# An antibody Fv against a bacterial nucleotidyltransferase domain

The target is a bacterial nucleotidyltransferase domain-containing protein: MCSKSELQIILSEIAKTARETFGEHLDSVILYGSYARGDYTPDSDVDMMILVKGIAPENLWRYRDSITEKSSELGLAYDVQITPLIKDADTFRKYLGVLPFYQNVMKEGLMVA

The starting binder was an antibody Fv: VH: QVQLQESGPGLVAPSQSLSITCTVSGFSLKTSVINWVRQPPGKGLEWLGMITDFVPPIYNSALKSRLSISKDNSKSQVFLKMNSLHTDDTARYYCARKSRSALAYWGQGTTVTVSS VL: DIVLTQSPASLSASVGETVTITCRASGNIDGELAWYQQKQGKSPQLLVYYANKLADGVPSRFSGSGSGTQYSLKINSLQPDDFGSYYCQHLDVEATFGGGTKLEIK

Folding the sequences together gives this model.
């Protein structure tokens, strides 16, 4: 579990890494789940979604290593599990009306970048 | 397992600089938050600053102009430098590793006396 | 900057008694408070983190409590080995310590 100030460091570092990884293809970075709602516990993950544009969705897996590595380093330093998901922005918006998970991300999510 | 050990000069003259090395083992310095704390004789604990890989070092605001914290991950060493020493800087100096929003692991400390 | 006001500054008690040390923060710290024991000539040792979680190996007669700006460390059934100094600490990115409480056994 991390503090509120430590959470801001985590969010900033992940957003920075996302900008370095995706450049102009970065659409947004969203915090969701218990840390976004404020009801987190010591066992809660830091749940983040990274929305990407202009890259074929089947190729997004090729870009995740730097995000995963940074998340692991931050998680070790601040005693929290960080779970970043990388999704195609157009796919996310297309299915927002029908997928409960995407609806929940938009309902509770906090824009980080 | 987890160990931290401070090594410093012992006796230093006023107006000179203090340099202390914290050597760590049993954990990765690269993914750790290391803090410096001092304790003047017979007095309480005073936080000096911290270092990570993720943000610039952060210092106690009252001492910031005289402090510098750096590290070498490959040598498993953290360095504290304090300039323009006063006799009031006489203290036991500790390095400590953060875990679970607390300083869970402490070195034994090294005593530095600032005297002519 | 958060300021921690710890009380009492010193305390005398007998073996077997229960004592309570308090720590007041100048602003809400959301339970991000630790307690340390320091015996004469030794490094501080962590007792409690997250206001109420016992560190590994700490006897259950120690307990932490509190929220917001008010926090306490309670020591039930005081033992001879419990004398020394006690410090509260707020650790976020920056840290601050309370002034300490010296516990002396009568």
């Amino acid at each position: 579990m991390c503090s509120k100030s430590e959470l801001q460091i985590i969010l900033s570092e992940i957003a920075k890494t996302a900008r370095e990884t995706f450049g102009e293809h970065l659409d947004s970075v969203i915090l969701y789940g218990s840390y976004a709602r404020g009801d987190y516990t010591p066992d809660s993950d830091v749940d983040m979604m990274i929305l990407v544009k202009g890259i074929a969705p089947e190729n997004l897996w090729r870009y995740r290593d730097s995000i995963t590595e940074k998340s692991s380093e931050l998680g070790l330093a601040y005693d929290v599990q960080i779970t970043p998901l990388i999704k195609d922005a157009d796919t996310f918006r297309k299915y927002l009306g029908v997928l409960p998970f995407y609806q929940n991300v938009m309902k509770e999510g906090l824009m980080v970048a | 397992q987890v160990q931290l050990q401070e090594s410093g000069p012992g006796l230093v003259a006023p107006s000179q600089s203090l340099s202390i090395t914290c050597t760590v083992s049993g954990f990765s310095l690269k993914t750790s938050v290391i803090n410096w704390v001092r304790q003047p004789p017979g007095k309480g604990l005073e936080w000096l600053g911290m270092i990570t890989d993720f943000v610039p070092p952060i210092y106690n605001s009252a001492l910031k102009s005289r402090l510098s914290i750096s590290k070498d991950n490959s040598k498993s060493q953290v360095f504290l430098k304090m300039n323009s020493l006063h006799t009031d800087d006489t203290a036991r100096y500790y390095c400590a590793r953060k875990s679970r929003s607390a300083l869970a692991y402490w070195g034994q400390g090294t005593t530095v006396t600032v005297s002519s | 900057d958060i300021v921690l006001t710890q009380s009492p500054a010193s305390l005398s008690a007998s073996v077997g008694e229960t004592v309570t040390i308090t720590c007041r923060a100048s602003g809400n710290i959301d339970g991000e408070l630790a307690w340390y024991q320091q015996k004469q000539g030794k490094s501080p040792q962590l007792l409690v983190y997250y206001a109420n979680k016992l560190a590994d190996g700490v006897p259950s007669r120690f307990s932490g409590s509190g929220s917001g700006t008010q926090y306490s460390l309670k020591i039930n059934s005081l033992q001879p080995d419990d004398f020394g100094s006690y410090y509260c600490q707020h650790l976020d990115v920056e840290a601050t310590f309370g002034g300490g409480t010296k516990l002396e056994i009568k």

The site spanned two helical stretches of the target, Lys4 to Glu13 and Lys70 to Tyr78, along with the loop residues Met1, Ser3, Pro42 and Asp79. Every structure here is a prediction, and all outcomes were inferred from those structures without any measurement.

Binder residues carry HC or LC, for heavy or light chain, and unlabelled residues belong to the target. Numbering is sequential along each chain and follows no antibody scheme. Each design was built on and compared with the working design, the best one up to that point.

## CDR-H2 and the flanks of the site

HC K30L/LC Y50F was predicted to bind much worse. HC Lys30 in CDR-H1 had only grazed Glu73, while LC Tyr50 in CDR-L2 lay against Met1 and hydrogen-bonded to its backbone. The pair removed a positive charge and a hydroxyl. The complex could no longer be modelled with confidence, and the loss could not be assigned to either change.

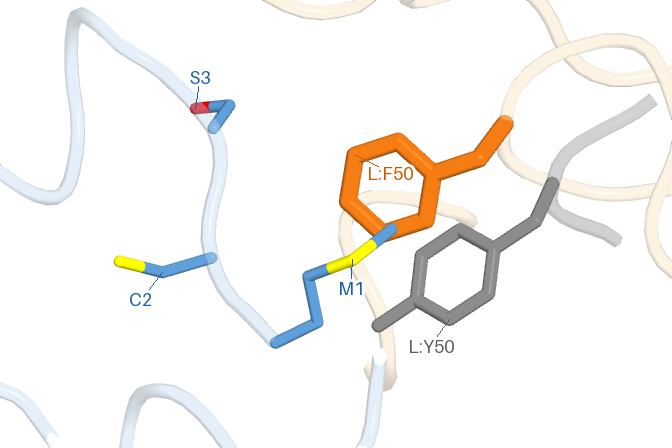
LC Y50F beside target Met1, Cys2 and Ser3, with the old side chain in gray, the new one in orange and target residues in blue. These views use one predicted model apiece and draw its polar contacts as dashes; the text goes by what most predictions agree on, which may be fewer bonds.

With HC F54N/LC D30P, the modelled interaction got far weaker. The ring of HC Phe54 in CDR-H2 had nestled among Glu13, Glu73, Leu74, Ala77 and Tyr78, and LC Asp30 in CDR-L1 had formed a salt bridge with Lys4. A small polar asparagine offers little to that largely nonpolar patch, and proline cannot pair with a lysine. Either could explain why no reliable pose emerged.

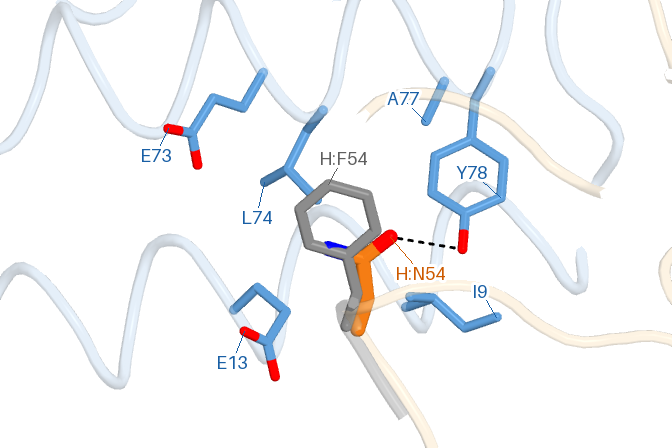
HC F54N with target Ile9, Glu13, Glu73, Leu74, Ala77 and Tyr78.

HC K30R/F54P underperformed badly in silico. Arginine preserved the positive charge near Glu73, but proline replaced the broad aromatic ring with a compact one that constrains the backbone. The Fv's position on the target became uncertain.

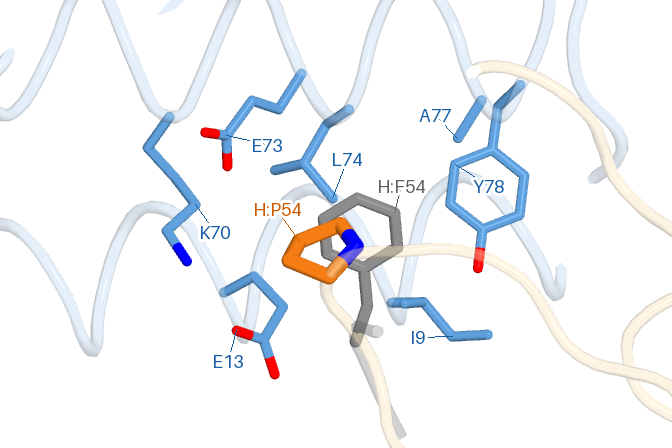
HC F54P with target Glu13, Lys70, Glu73, Leu74, Ala77 and Tyr78.

HC F54P alone was also predicted to bind far worse, again without a dependable pose. Proline was therefore enough to account for the previous result. The likely cause was lost packing across the two helices, perhaps compounded by a distorted loop.

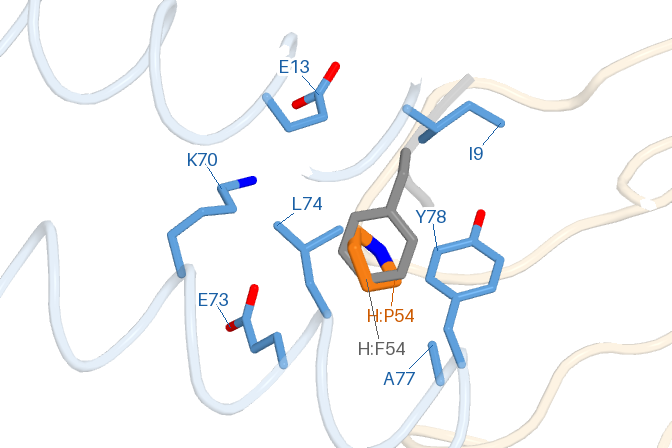
HC F54P with target Ile9, Glu73, Leu74, Ala77 and Tyr78.

## Around Tyr78, Glu6 and Ser5

HC T52I/K98M made the modelled interaction much weaker. HC Thr52 had sat at the fringe of Tyr78, while HC Lys98 in CDR-H3 formed salt bridges with both Glu6 and Asp79. Methionine has similar reach but no charge to offer those carboxylates, and isoleucine added bulk to CDR-H2. With no credible complex to inspect, both changes remained suspects.

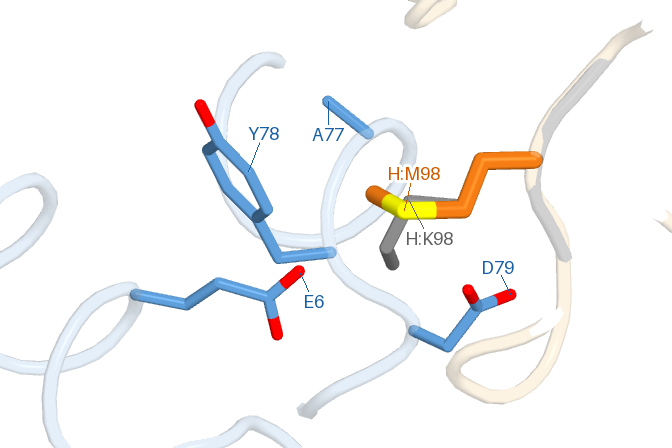
HC K98M, laid onto the earlier design's pose, with target Glu6, Tyr78 and Asp79.

For HC T31A/LC D92E, predicted binding fell steeply. HC Thr31 had rested on Glu73 and Leu76, and LC Asp92 in CDR-L3 had hydrogen-bonded to Ser3 and Ser5. Glutamate keeps the charge but is one carbon longer, which may have misplaced the carboxylate. That remained a guess, since two residues changed and the pose was unreliable.

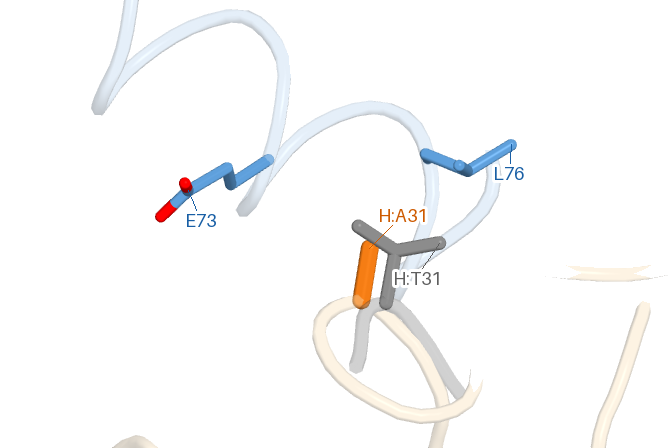
HC T31A with target Glu73 and Leu76.

HC T52S performed about the same in silico. Serine brushed Tyr78 as lightly as threonine had, suggesting that the missing methyl group contributed little. A tie did not replace the working design, so threonine stayed.

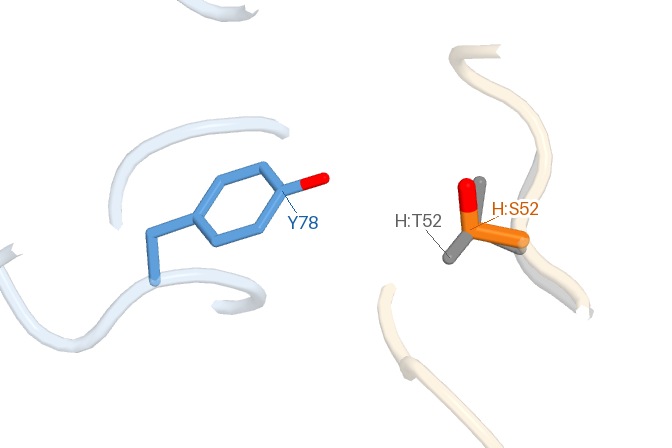
HC T52S beside target Tyr78.

LC D92H/V93S was predicted to bind worse. Histidine lost the aspartate's hydrogen bonds to Ser3 and Ser5, and serine gave up the valine's snug contact with Ser5. The Fv still docked, but both CDR-L3 residues now only skimmed Ser5, a looser fit that probably explained the decline.

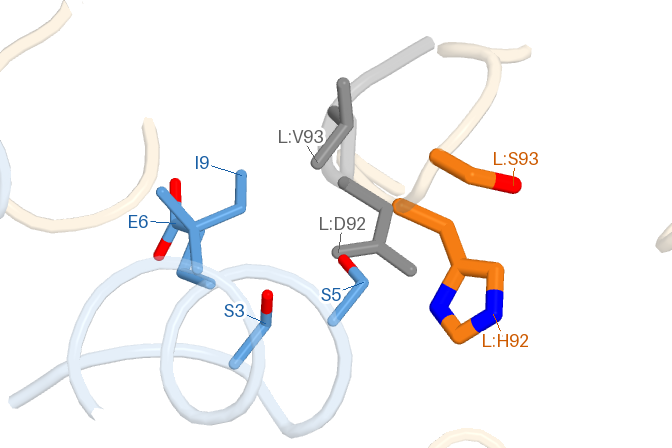
LC D92H/V93S with target Ser3, Ser5, Glu6 and Ile9.

The single change LC D92L left the modelled interaction far weaker, with no trustworthy pose. Leucine resembles aspartate in shape, but its side chain cannot accept hydrogen bonds. Alongside the glutamate and histidine designs, this suggested that Ser3 and Ser5 favor a short, precisely placed acceptor.

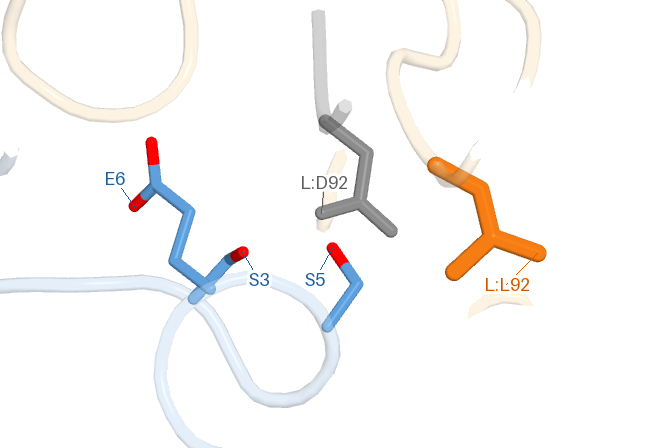
LC D92L with target Ser3, Ser5 and Glu6.

On its own, HC T52I underperformed by a wide margin in silico and gave no convincing complex. Threonine's faint contact with Tyr78 did not explain so large an effect. Since serine was tolerated, the position may need a small residue or a hydroxyl to support CDR-H2. The result also meant that HC K98M had not been needed for the earlier pair's decline.

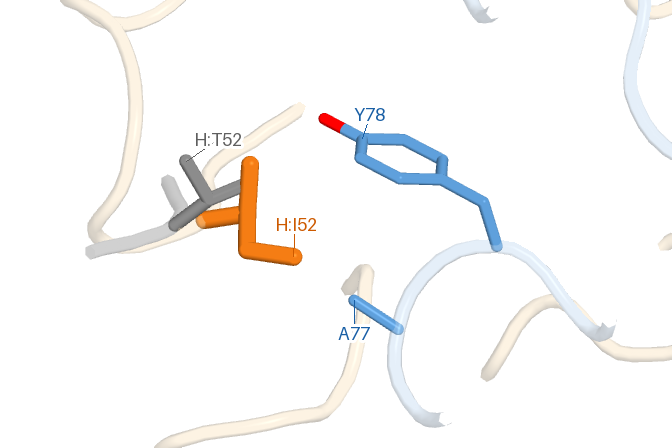
HC T52I with target Ala77 and Tyr78.

HC K98F was predicted to bind much worse, and its placement on the target was unresolved. A rigid, uncharged ring replaced the flexible lysine that had reached Glu6 and Asp79. Leaving this acidic pair without its positive partner was a plausible cause, though crowding may have contributed.

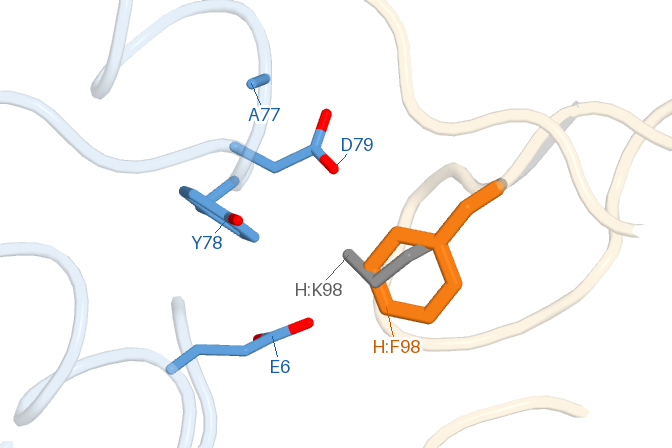
HC K98F, laid onto the earlier design's pose, with target Glu6, Tyr78 and Asp79.

## From Ile9 to Asp79

HC V55I left predicted binding essentially unchanged. Isoleucine leaned on Ile9 just as valine had, so either branched hydrocarbon seemed to suit this nonpolar spot. Valine was retained.

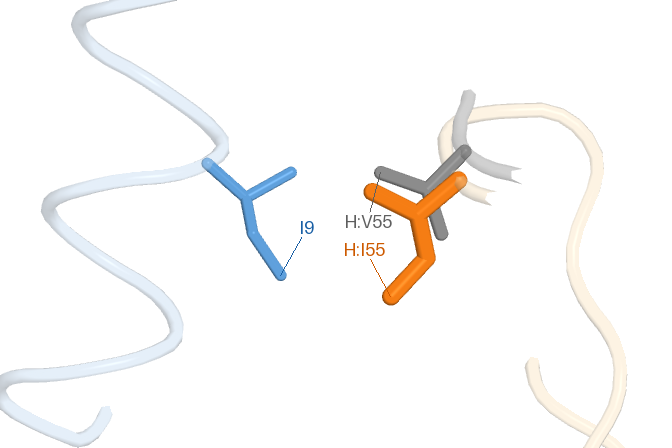
HC V55I beside target Ile9.

With HC V33I, the modelled interaction stayed about level, and the change was not kept. This CDR-H1 position contacted Tyr78 both before and after. Nearby, HC Lys98 lost its salt bridge to Asp79 while keeping the one to Glu6, hinting that it did not need both.

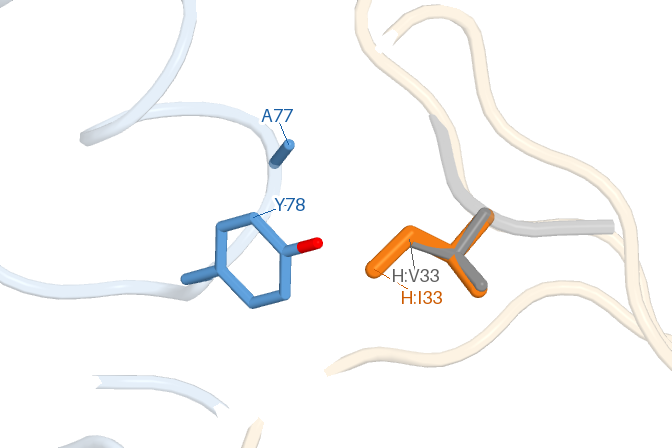
HC V33I with target Ala77 and Tyr78.

HC S99F/LC V93Q outperformed the working design in silico and took its place. In CDR-H3, HC Ser99 had hardly reached Asp79, whereas phenylalanine packed against it, as HC Arg100 now did too. In CDR-L3, glutamine kept the valine's contact with Ser5, added a hydrogen bond to it and extended to Ile9.

The longer side chains apparently outweighed two losses, the HC Val33 contact with Tyr78 and the HC Lys98 salt bridge to Asp79. Neither change was tested alone, so the credit belongs to the pair.

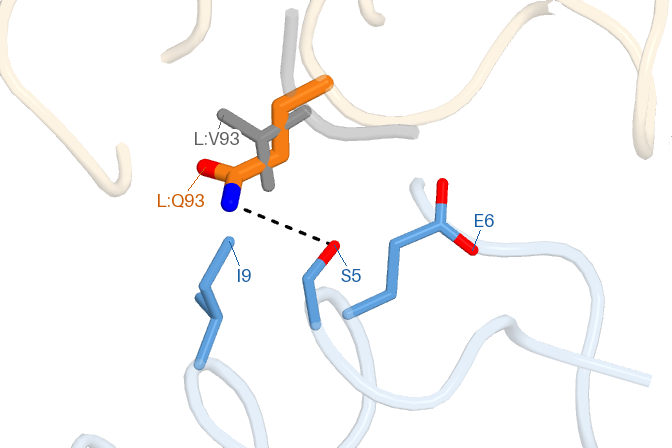
LC V93Q with target Ser5, Glu6 and Ile9.

On this new background, HC F54E/R100S was predicted to bind far worse, and no firm pose was found. Glutamate put a negative charge where the ring had met Leu74, Ala77 and Tyr78, close to the acidic Glu73. Serine removed the long side chain of HC Arg100, which had lain against Asp79. In principle it could still have made that residue's backbone hydrogen bond to Asp79, but the two effects could not be separated.

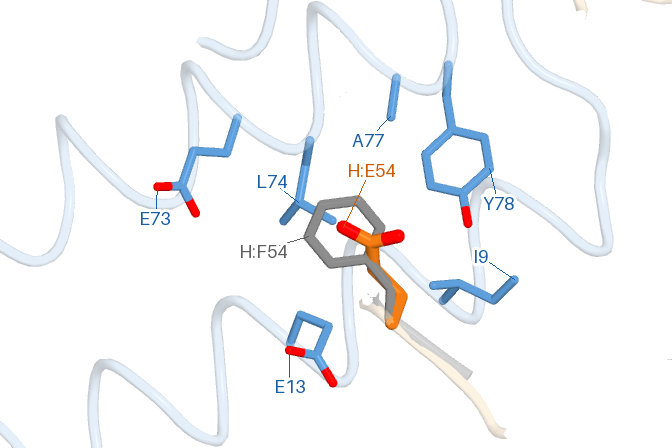
HC F54E, laid onto the earlier design's pose, with target Glu13, Glu73, Leu74, Ala77 and Tyr78.

## The target's N-terminus and its helical face

HC F54I/LC E32N sharply weakened the modelled interaction and left the docking in doubt. Isoleucine is hydrophobic but lacks the flat face that HC Phe54 spread over the helices. Asparagine shortened and neutralized LC Glu32, a CDR-L1 residue lying against Ser3. The result fitted a need for the ring, although the LC change could also have mattered.

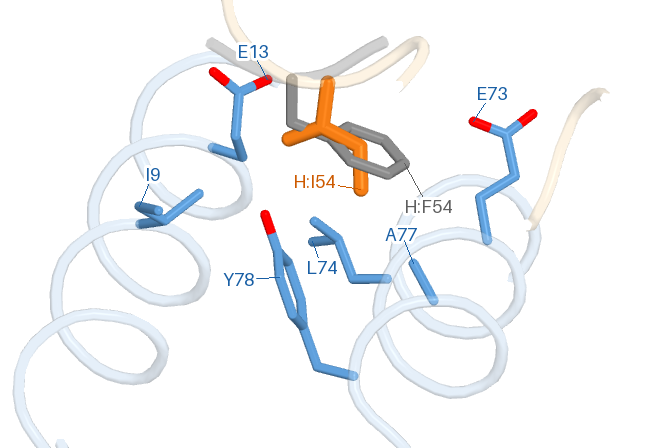
HC F54I with target Ile9, Glu73, Leu74, Ala77 and Tyr78.

LC E32L was predicted to bind better and became the working design. Leucine touched Ser3 as glutamate had, and the gains appeared elsewhere: HC Lys98 recovered its salt bridge to Asp79, and LC Tyr50 reached Pro42. Glutamate had made no salt bridge to the target, so a nonpolar side chain may have been cheaper to bury and let its neighbors settle closer.

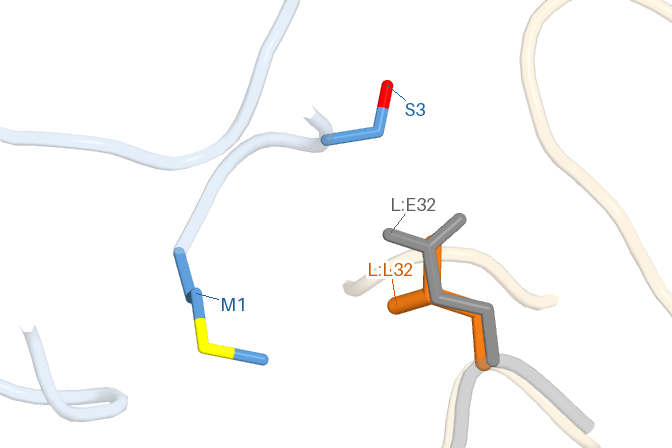
LC E32L with target Met1 and Ser3.

HC T31A/LC Y50F made no real difference in silico and was not adopted. Alanine kept the threonine's contacts with Glu73 and Leu76, along with a backbone-to-backbone hydrogen bond to Ala77 present in the working design. Phenylalanine stayed on Met1 but lost the hydrogen bond and the Pro42 contact, and LC Leu32 drifted off Ser3.

This tolerance cast suspicion on the earlier partners of these changes, HC K30L and LC D92E, although the background had changed since then.

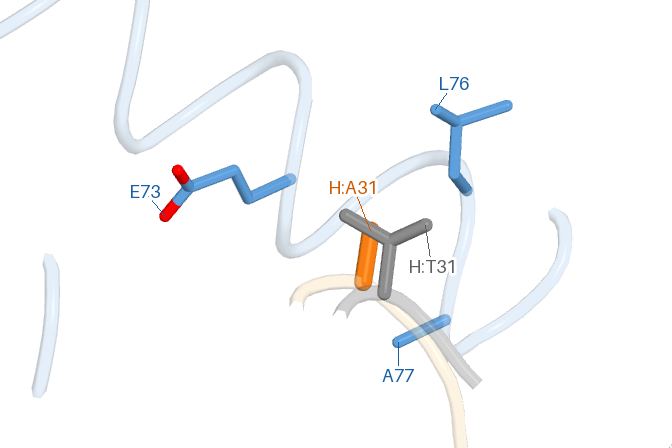
HC T31A with target Glu73, Leu76 and Ala77.

## The whole interface

The best design overall carried HC S99F/LC E32L/LC V93Q: VH: QVQLQESGPGLVAPSQSLSITCTVSGFSLKTSVINWVRQPPGKGLEWLGMITDFVPPIYNSALKSRLSISKDNSKSQVFLKMNSLHTDDTARYYCARKFRSALAYWGQGTTVTVSS VL: DIVLTQSPASLSASVGETVTITCRASGNIDGLLAWYQQKQGKSPQLLVYYANKLADGVPSRFSGSGSGTQYSLKINSLQPDDFGSYYCQHLDQEATFGGGTKLEIK

It was predicted to bind far better than the starting Fv, with moderate confidence in the interface. In its final model, HC Lys30 formed a salt bridge with Glu73. LC Gln93 still lay against Ile9 but no longer hydrogen-bonded to Ser5, and LC Asp92 sat close to the like-charged Glu6.

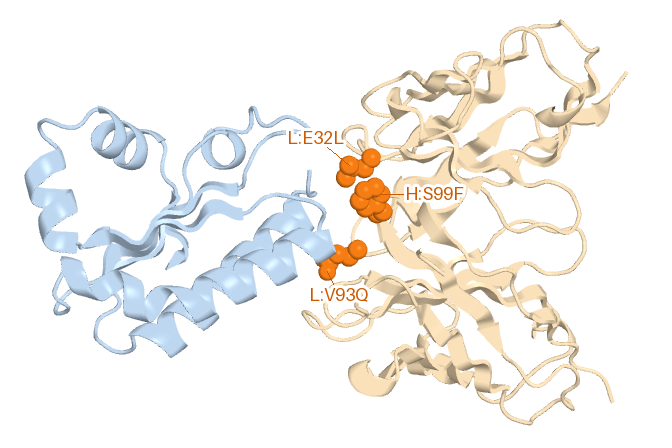
The whole final complex, with the target in pale blue, the binder in pale orange and side chains that differ from the start as orange spheres.

## What this target wants

The predictions favor three anchors: an aromatic ring at HC 54 across Leu74, Ala77 and Tyr78, a lysine at HC 98 facing Glu6 and Asp79, and an aspartate at LC 92 for Ser3 and Ser5. Every design that replaced one of these underperformed in silico, though often with a second change present.

Around the anchors, the models favor leucine at LC 32, and phenylalanine at HC 99 together with glutamine at LC 93, reaching Asp79 and Ile9 respectively. HC Lys30 and HC Arg100 look worth keeping on less direct evidence. Valine and isoleucine served equally at HC 33 and HC 55, and alanine at HC 31 with phenylalanine at LC 50 was tolerated in the improved background.

The predictions argue against anything bulkier than threonine at HC 52, proline or polar residues at HC 54, and hydrophobic replacements for the charged side chains at HC 98 and LC 92.